# Shaping a minibinder for a Vibrionaceae cytoplasmic protein

The target is a cytoplasmic protein from the Vibrionaceae family of bacteria, or possibly one domain of it. Its binding site spans a helix and the neighboring strands.

Target sequence: MKESITTTVTVSGNGNTKQAAFSSALNNIQKTILKDNEQVILRIEPVDVKLINAEKKERIEKFMFFFLPRNKTSYSVTLDVTVNVTIINIDQLDFKSI

The starting minibinder, 63 residues long: NSKEERERINGRLAVQLGAILARAVGDEEQLAKYERMAERMGIKLPEENPEFDRKFQELLDKL

Predicted starting complex, target first:
């Protein structure tokens, strides 16, 4: 039987660009939902997003002085993502798949 | 056998979710990769959600 629920998950990610940090956080959505659910998940649809926290960290790597100093930038974000999750009971899936 | 079916379903979810997220981030190259992968796997990508994509892109632009 196909069931749909709406839930909000908090995910965090990091990267060396803003885009990478957001992608990292969003990639954790599936893992978070799968770990909390024993049912078979057919679909995860993100429907809303809110920024909870964003941090930017810049460092100059002095240990690499010989090769010219470079800025190391790190972004860290925490998001609340609202998702619609569609699940199917595994027992029903097995019967229907025959 | 049920582990293999779960892995197949999880692989489909990863491609579908990956495409949604690549679209929201504005990474057209990554989106194209997921679109080709979905075609090879014979799966349908989820419908676009312009409201979600817009909200997400606004957050990216502000940071």
């Amino acid at each position: 039987m196909k069931e749909s629920i709406t839930t909000t998950v908090t995910v965090s990610g990091n990267g060396n660009t803003k885009q990478a940090a957001f992608s990292s956080a969003l990639n954790n959505i599936q893992k978070t939902i799968l770990k909390d659910n024993e049912q078979v998940i057919l679909r995860i649809e993100p429907v809303d997003v809110k920024l909870i926290n964003a941090e930017k960290k810049e460092r100059i790597e002095k240990f690499m002085f010989f090769f010219l100093p470079r800025n190391k930038t790190s972004y860290s974000v925490t998001l609340d993502v609202t998702v619609n999750v569609t699940i199917i009971n595994i027992d029903q899936l097995d019967f229907k798949s025959i | 056998n049920s582990k293999e079916e779960r892995e197949r379903i999880n692989g489909r979810l990863a491609v579908q979710l990956g495409a949604i997220l690549a679209r929201a981030v504005g990474d057209e190259e990554q989106l194209a990769k997921y679109e080709r992968m979905a075609e090879r796997m014979g799966i349908k990508l989820p419908e676009e959600n312009p409201e979600f994509d817009r909200k997400f892109q606004e957050l990216l632009d502000k940071l």

Every structure here is a computed model, and every binding outcome is a prediction rather than a measurement.

The target's helix presents Phe22 and Leu26 among the polar Lys18, Gln19 and Gln30, while a strand supplies Pro46, Val47, Asp48 and Val49. The binder meets this surface mainly with its first and third helices. All mutations are in the binder.

## 1. F52I and L60G

Together, F52I and L60G leave the predicted hold on the target looser than at the start. In the binder's third helix, Phe52 originally lies along target residues Pro46 to Val49, and Leu60 rests on the target's Lys18 and Phe22. The variant cannot be placed reliably. Lost packing is a plausible cause, but neither mutation can be blamed alone.

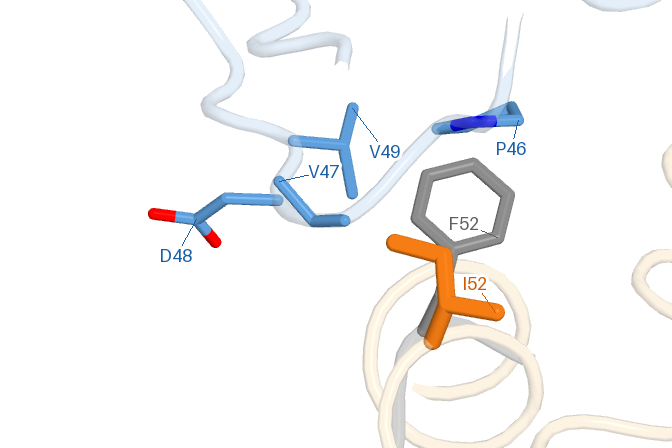
F52I beside target residues Pro46 to Val49, with the old side chain gray, the new one orange and the target's residues blue. In every panel, a dashed line is a polar contact in that particular model; the text goes by what most predictions agree on, which may be fewer bonds.

## 2. I20T and F52Q

Set against the starting design, the I20T/F52Q variant has inferior predicted binding. Binder residues Ile20 and Phe52 both originally touch the target's Pro46. Polar replacements may cover its nonpolar ring poorly, though there is no dependable model to confirm this.

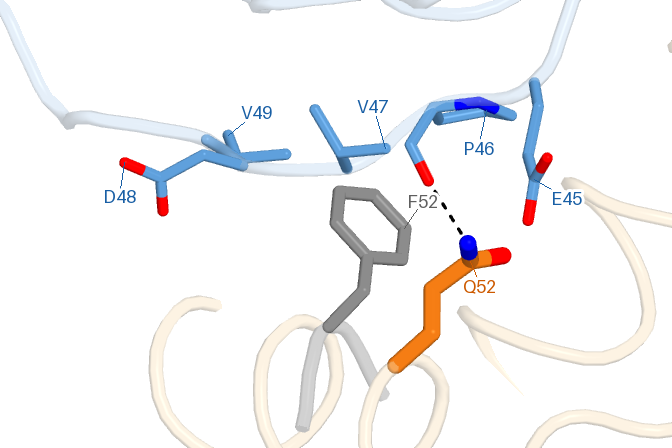
F52Q beside target residues Glu45 to Val49.

## 3. L60E

In the L60E variant, the modeled interaction is roughly preserved. Glutamate keeps leucine's contact with the target's Phe22 but stops packing against its Lys18, and no salt bridge appears despite the opposite charges. The starting design stays.

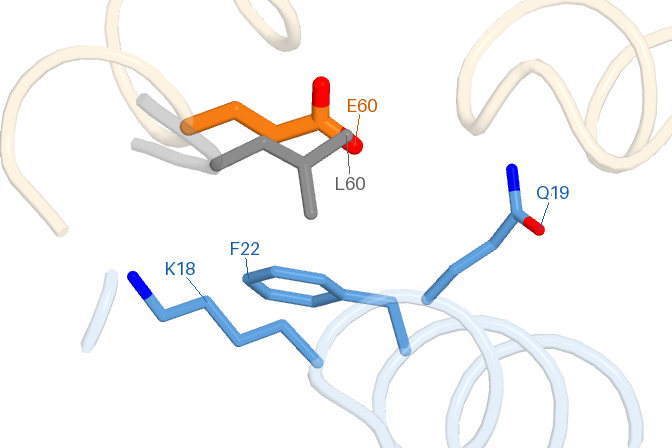
L60E near the target's Lys18, Gln19 and Phe22.

## 4. G18L

G18L loosens the predicted hold. Gly18, in the binder's first helix, has no consistent target contact, and the variant has no trustworthy placement. Leucine may crowd a spot where glycine fits, but the contacts do not settle it.

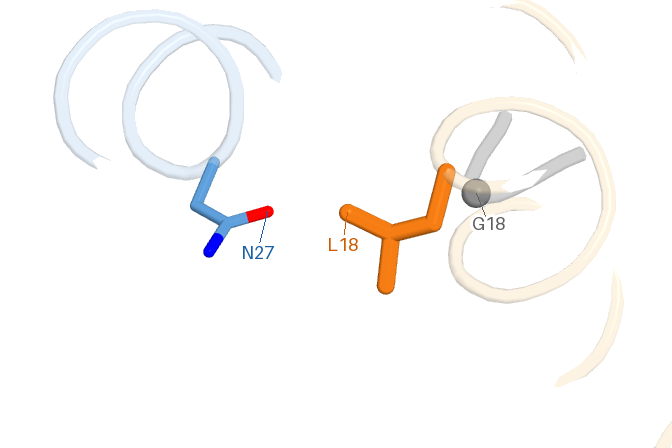
G18L near the target's Asn27.

## 5. A14V and L17V

Compared with the start, the A14V/L17V variant is predicted to bind less well. On the binder's first helix, Ala14 originally grazes the target's Gln30, while Leu17 reaches both that residue and the target's Pro46. The new arrangement is uncertain. Valine is shorter than leucine and less suited to a helix than either original residue, and either property could matter.

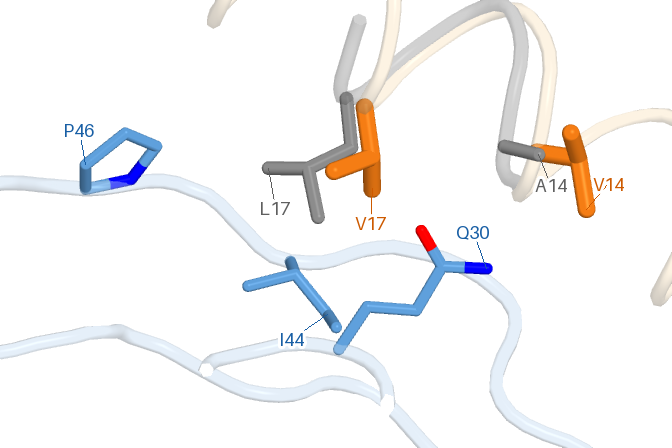
L17V and A14V with the target's Gln30, Ile44 and Pro46.

## 6. F56E and L63E

With F56E and L63E, the computed interaction is greatly weakened, and no convincing complex emerges. The binder's Phe56 originally sits against target residues Phe22, Leu26 and Val49, and its terminal Leu63 against target residues Lys18, Phe22 and Ala54. Burying charge on this largely oily surface is probably costly, though each mutation's share is unknown.

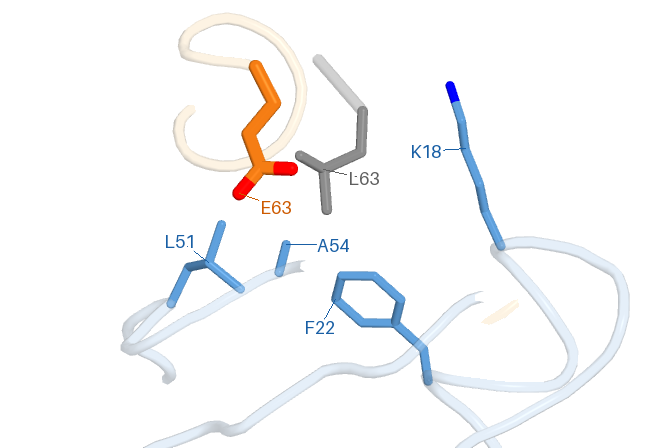
L63E, overlaid on the earlier design's pose, with the target's Lys18, Phe22, Leu51 and Ala54.

## 7. N10W, R12L and D27Q

N10W, R12L and D27Q leave the predicted hold far looser. Beforehand, the binder's Arg12 hydrogen-bonds to the backbone of target Leu42, its Asn10 brushes target Gln30 and Leu34, and its loop residue Asp27 skims target Gln19. Losing that bond or adding tryptophan's bulk could hurt, but the variant's position is too uncertain to say.

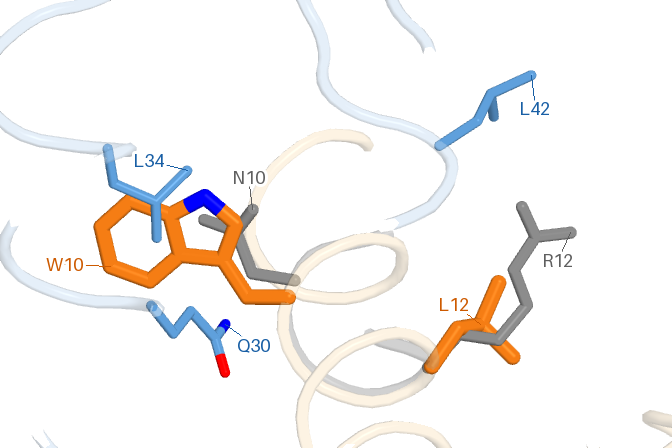
N10W and R12L, overlaid on the earlier design's pose, with the target's Gln30, Leu34 and Leu42.

## 8. L59F

Against the starting design, the L59F variant shows inferior computed binding. In the third helix, phenylalanine touches the same target residues as leucine: Phe22, Val49, Lys50 and Leu51. Elsewhere, the binder's Leu13 shifts its contacts and its Phe52 loses the target's Val47, suggesting that the rigid ring disturbs the wider fit.

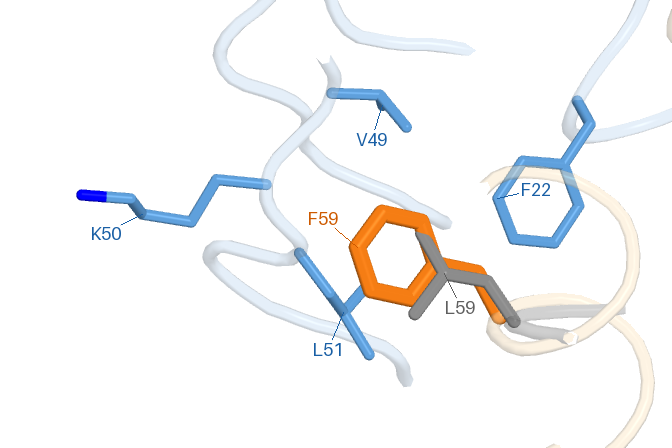
L59F with the target's Phe22, Val49, Lys50 and Leu51.

## 9. N10M

In the N10M variant, the predicted interaction is weakened. The binder's Asn10 only lightly touches the target's Gln30 and Leu34, and methionine yields no reliable complex. Alongside design 7, this hints that a small polar residue suits the position better than a large nonpolar one.

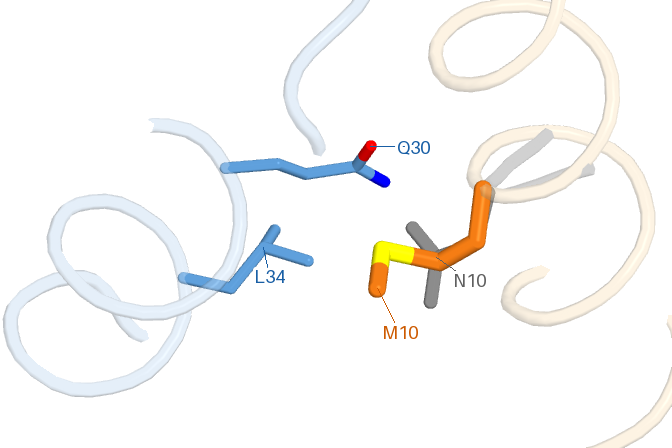
N10M, overlaid on the earlier design's pose, with the target's Gln30 and Leu34.

## 10. Q16E

Q16E tightens the predicted hold and is carried forward as the best design so far. Gln16, in the binder's first helix, grazes the target's Leu42, whereas glutamate makes no lasting target contact. Direct contacts do not explain the gain.

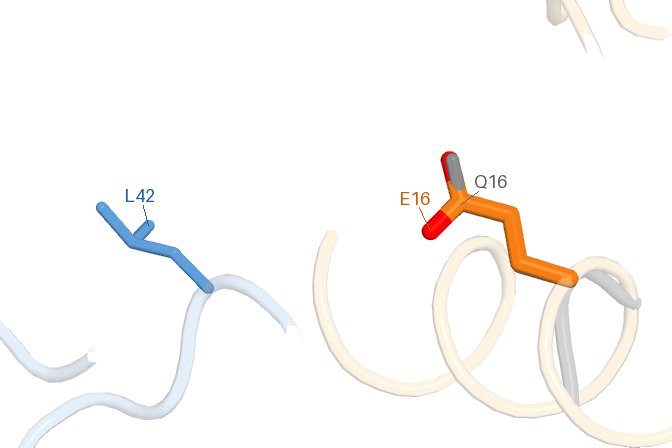
Q16E near the target's Leu42.

## 11. V25Y and K55R

Set against the best design so far, the V25Y/K55R variant is about equal in predicted binding. At binder position 25, tyrosine still touches the target's Gln19 and adds its Phe22, but the backbone hydrogen bond to Gln19 disappears. Arginine keeps lysine's salt bridge to the target's Asp48. Gains and losses may cancel, and neither mutation is kept.

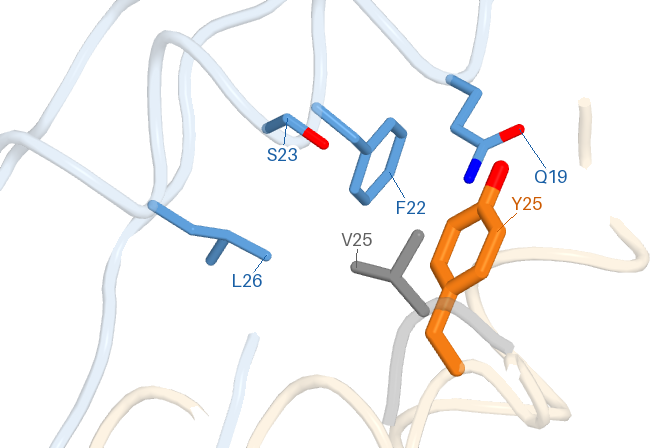
V25Y with the target's Gln19, Phe22, Ser23 and Leu26.

## 12. L21N and L63Q

With L21N and L63Q, the modeled interaction is strengthened, and both are kept. The binder's Leu21 lay against target Leu26 and Ile29. Asparagine still touches Leu26 and adds hydrogen bonds to its backbone and to target Asn27.

At the binder's end, Gln63 stops packing against target Lys18 but retains the backbone hydrogen bond to it, plus contacts with target Phe22, Leu51 and Ala54. Asparagine's new bonds are a plausible explanation, although neither mutation is tested alone.

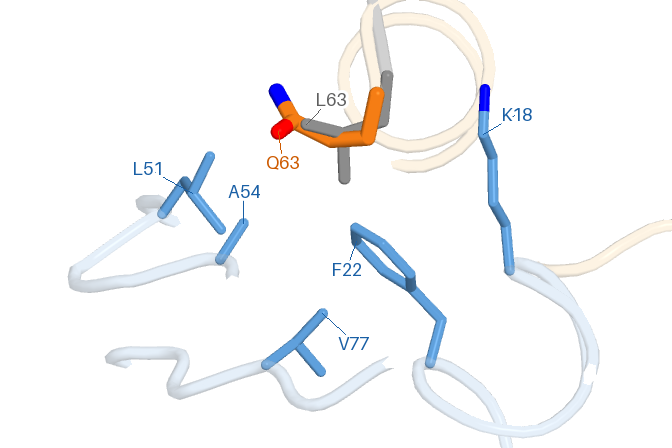
L63Q with the target's Lys18, Phe22, Leu51 and Ala54.

## 13. N21L, K55F and Q63L

N21L, K55F and Q63L leave the predicted hold far looser than in the best design so far. Restoring the leucines removes the hydrogen bonds at binder position 21 and the terminal contacts with target Leu51 and Ala54. Phenylalanine touches the target's Asp48 but cannot replace lysine's salt bridge. The lost polar pairings probably contribute, and all three mutations are dropped.

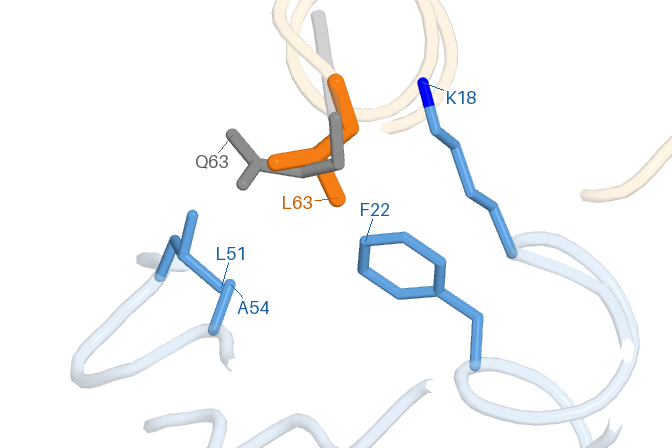
Q63L with the target's Lys18, Phe22, Leu51 and Ala54.

## 14. A24V, E48P and D53K

Compared with the best design so far, the A24V/E48P/D53K variant has superior predicted binding and takes its place. Binder position 24 only brushes the target's Leu26 before and after, and binder positions 48 and 53 make no regular target contact.

Elsewhere, some packing is gained and some lost, and the binder's Asn21 loses its bond to target Asn27. These contacts offer no clear explanation. Proline might stiffen the binder's loop, but that is conjecture.

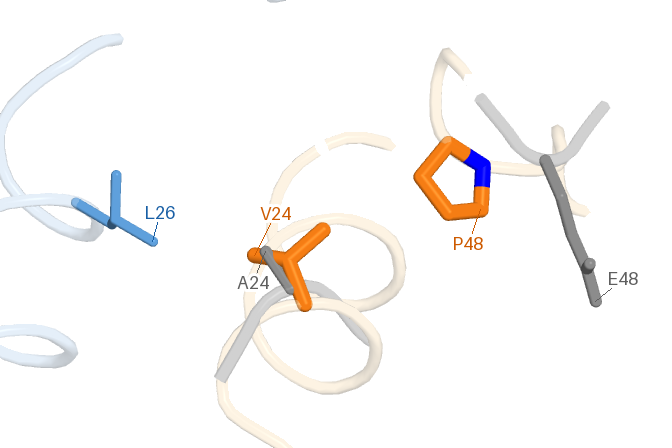
A24V and E48P, shown with the target's Leu26.

## 15. N49D

In the N49D variant, the predicted interaction is essentially preserved. The binder's loop residue Asn49 rests on target Val47, while aspartate sits near the similarly charged target Glu45. New packing elsewhere, including binder Ile9 against target Val40, may offset the repulsion. The mutation is not adopted.

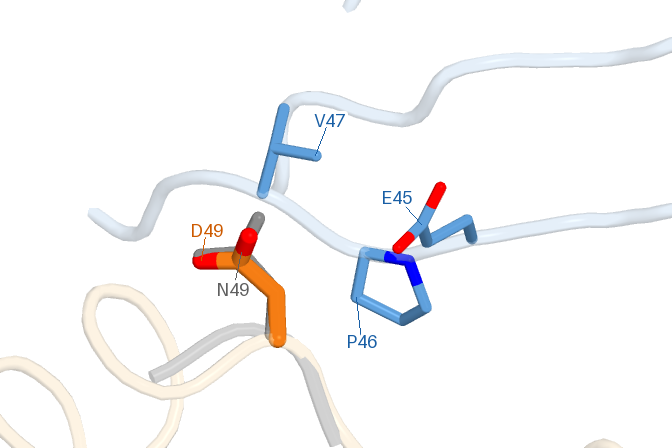
N49D with the target's Glu45, Pro46 and Val47.

## 16. L59R

L59R leaves the computed hold about as it was and is not kept. Leucine sits against the target's Val49 and Leu51, whereas arginine only skims them and nearby Phe22. A flexible chain may be easier to accommodate than the ring in design 8, though the surrounding sequence has since changed.

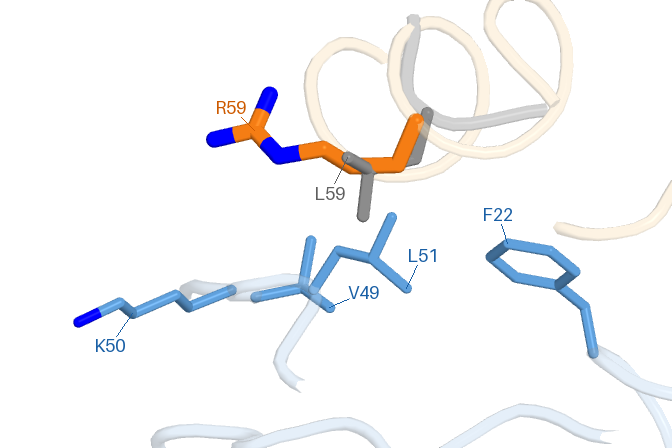
L59R with the target's Phe22, Val49, Lys50 and Leu51.

## 17. F52A

Set against the best design so far, the F52A variant is practically indistinguishable in predicted binding, so phenylalanine stays. Of target residues Pro46 to Val49, alanine touches only Val47, while the binder's Leu13 gains contacts with target Gln30 and Ile44. The ring appears dispensable here, so the losses in designs 1 and 2 may reflect the partner mutations, the particular replacements or the earlier sequence.

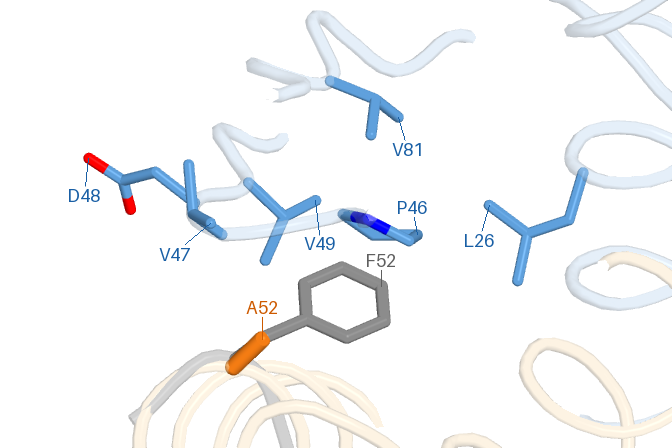
F52A with the target's Leu26, Pro46 to Val49, and Val81.

## What this target wants from a binder

The overall best is design 14, which carries Q16E, L21N, A24V, E48P, D53K and L63Q. It is predicted to bind far better than the start, with a confidently modeled interface.

Final sequence: NSKEERERINGRLAVELGAINARVVGDEEQLAKYERMAERMGIKLPEPNPEFKRKFQELLDKQ

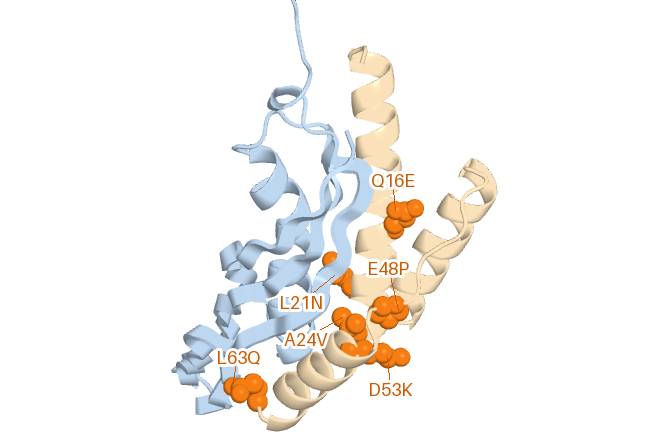
The final complex, with the target pale blue, the binder pale orange and side chains that differ from the start as orange spheres.

The predictions favor a nonpolar center. Binder residues Leu13, Leu17 and Ile20 cover the target's strand around Ile41 and Pro46, while the binder's Phe56 meets target Phe22, Leu26 and Val49. Binder positions 52, 59 and 60 extend this packing but individually tolerate alanine, arginine and glutamate, respectively.

Around that center, the models favor polar partners: binder Asn21 for the backbone of target Leu26, a positive charge at binder position 55 for target Asp48, and a terminal glutamine beside target Lys18. They also favor the binder's Glu16 and, as a group, its Val24, Pro48 and Lys53, for reasons the contacts leave open.

On the binder, the predictions argue against large nonpolar residues at positions 10 and 18 and phenylalanine at 59. From combined mutations only, they also discourage valines at 14 and 17, glutamates at 56 and 63, and giving up the polar pairings at 21 and 55.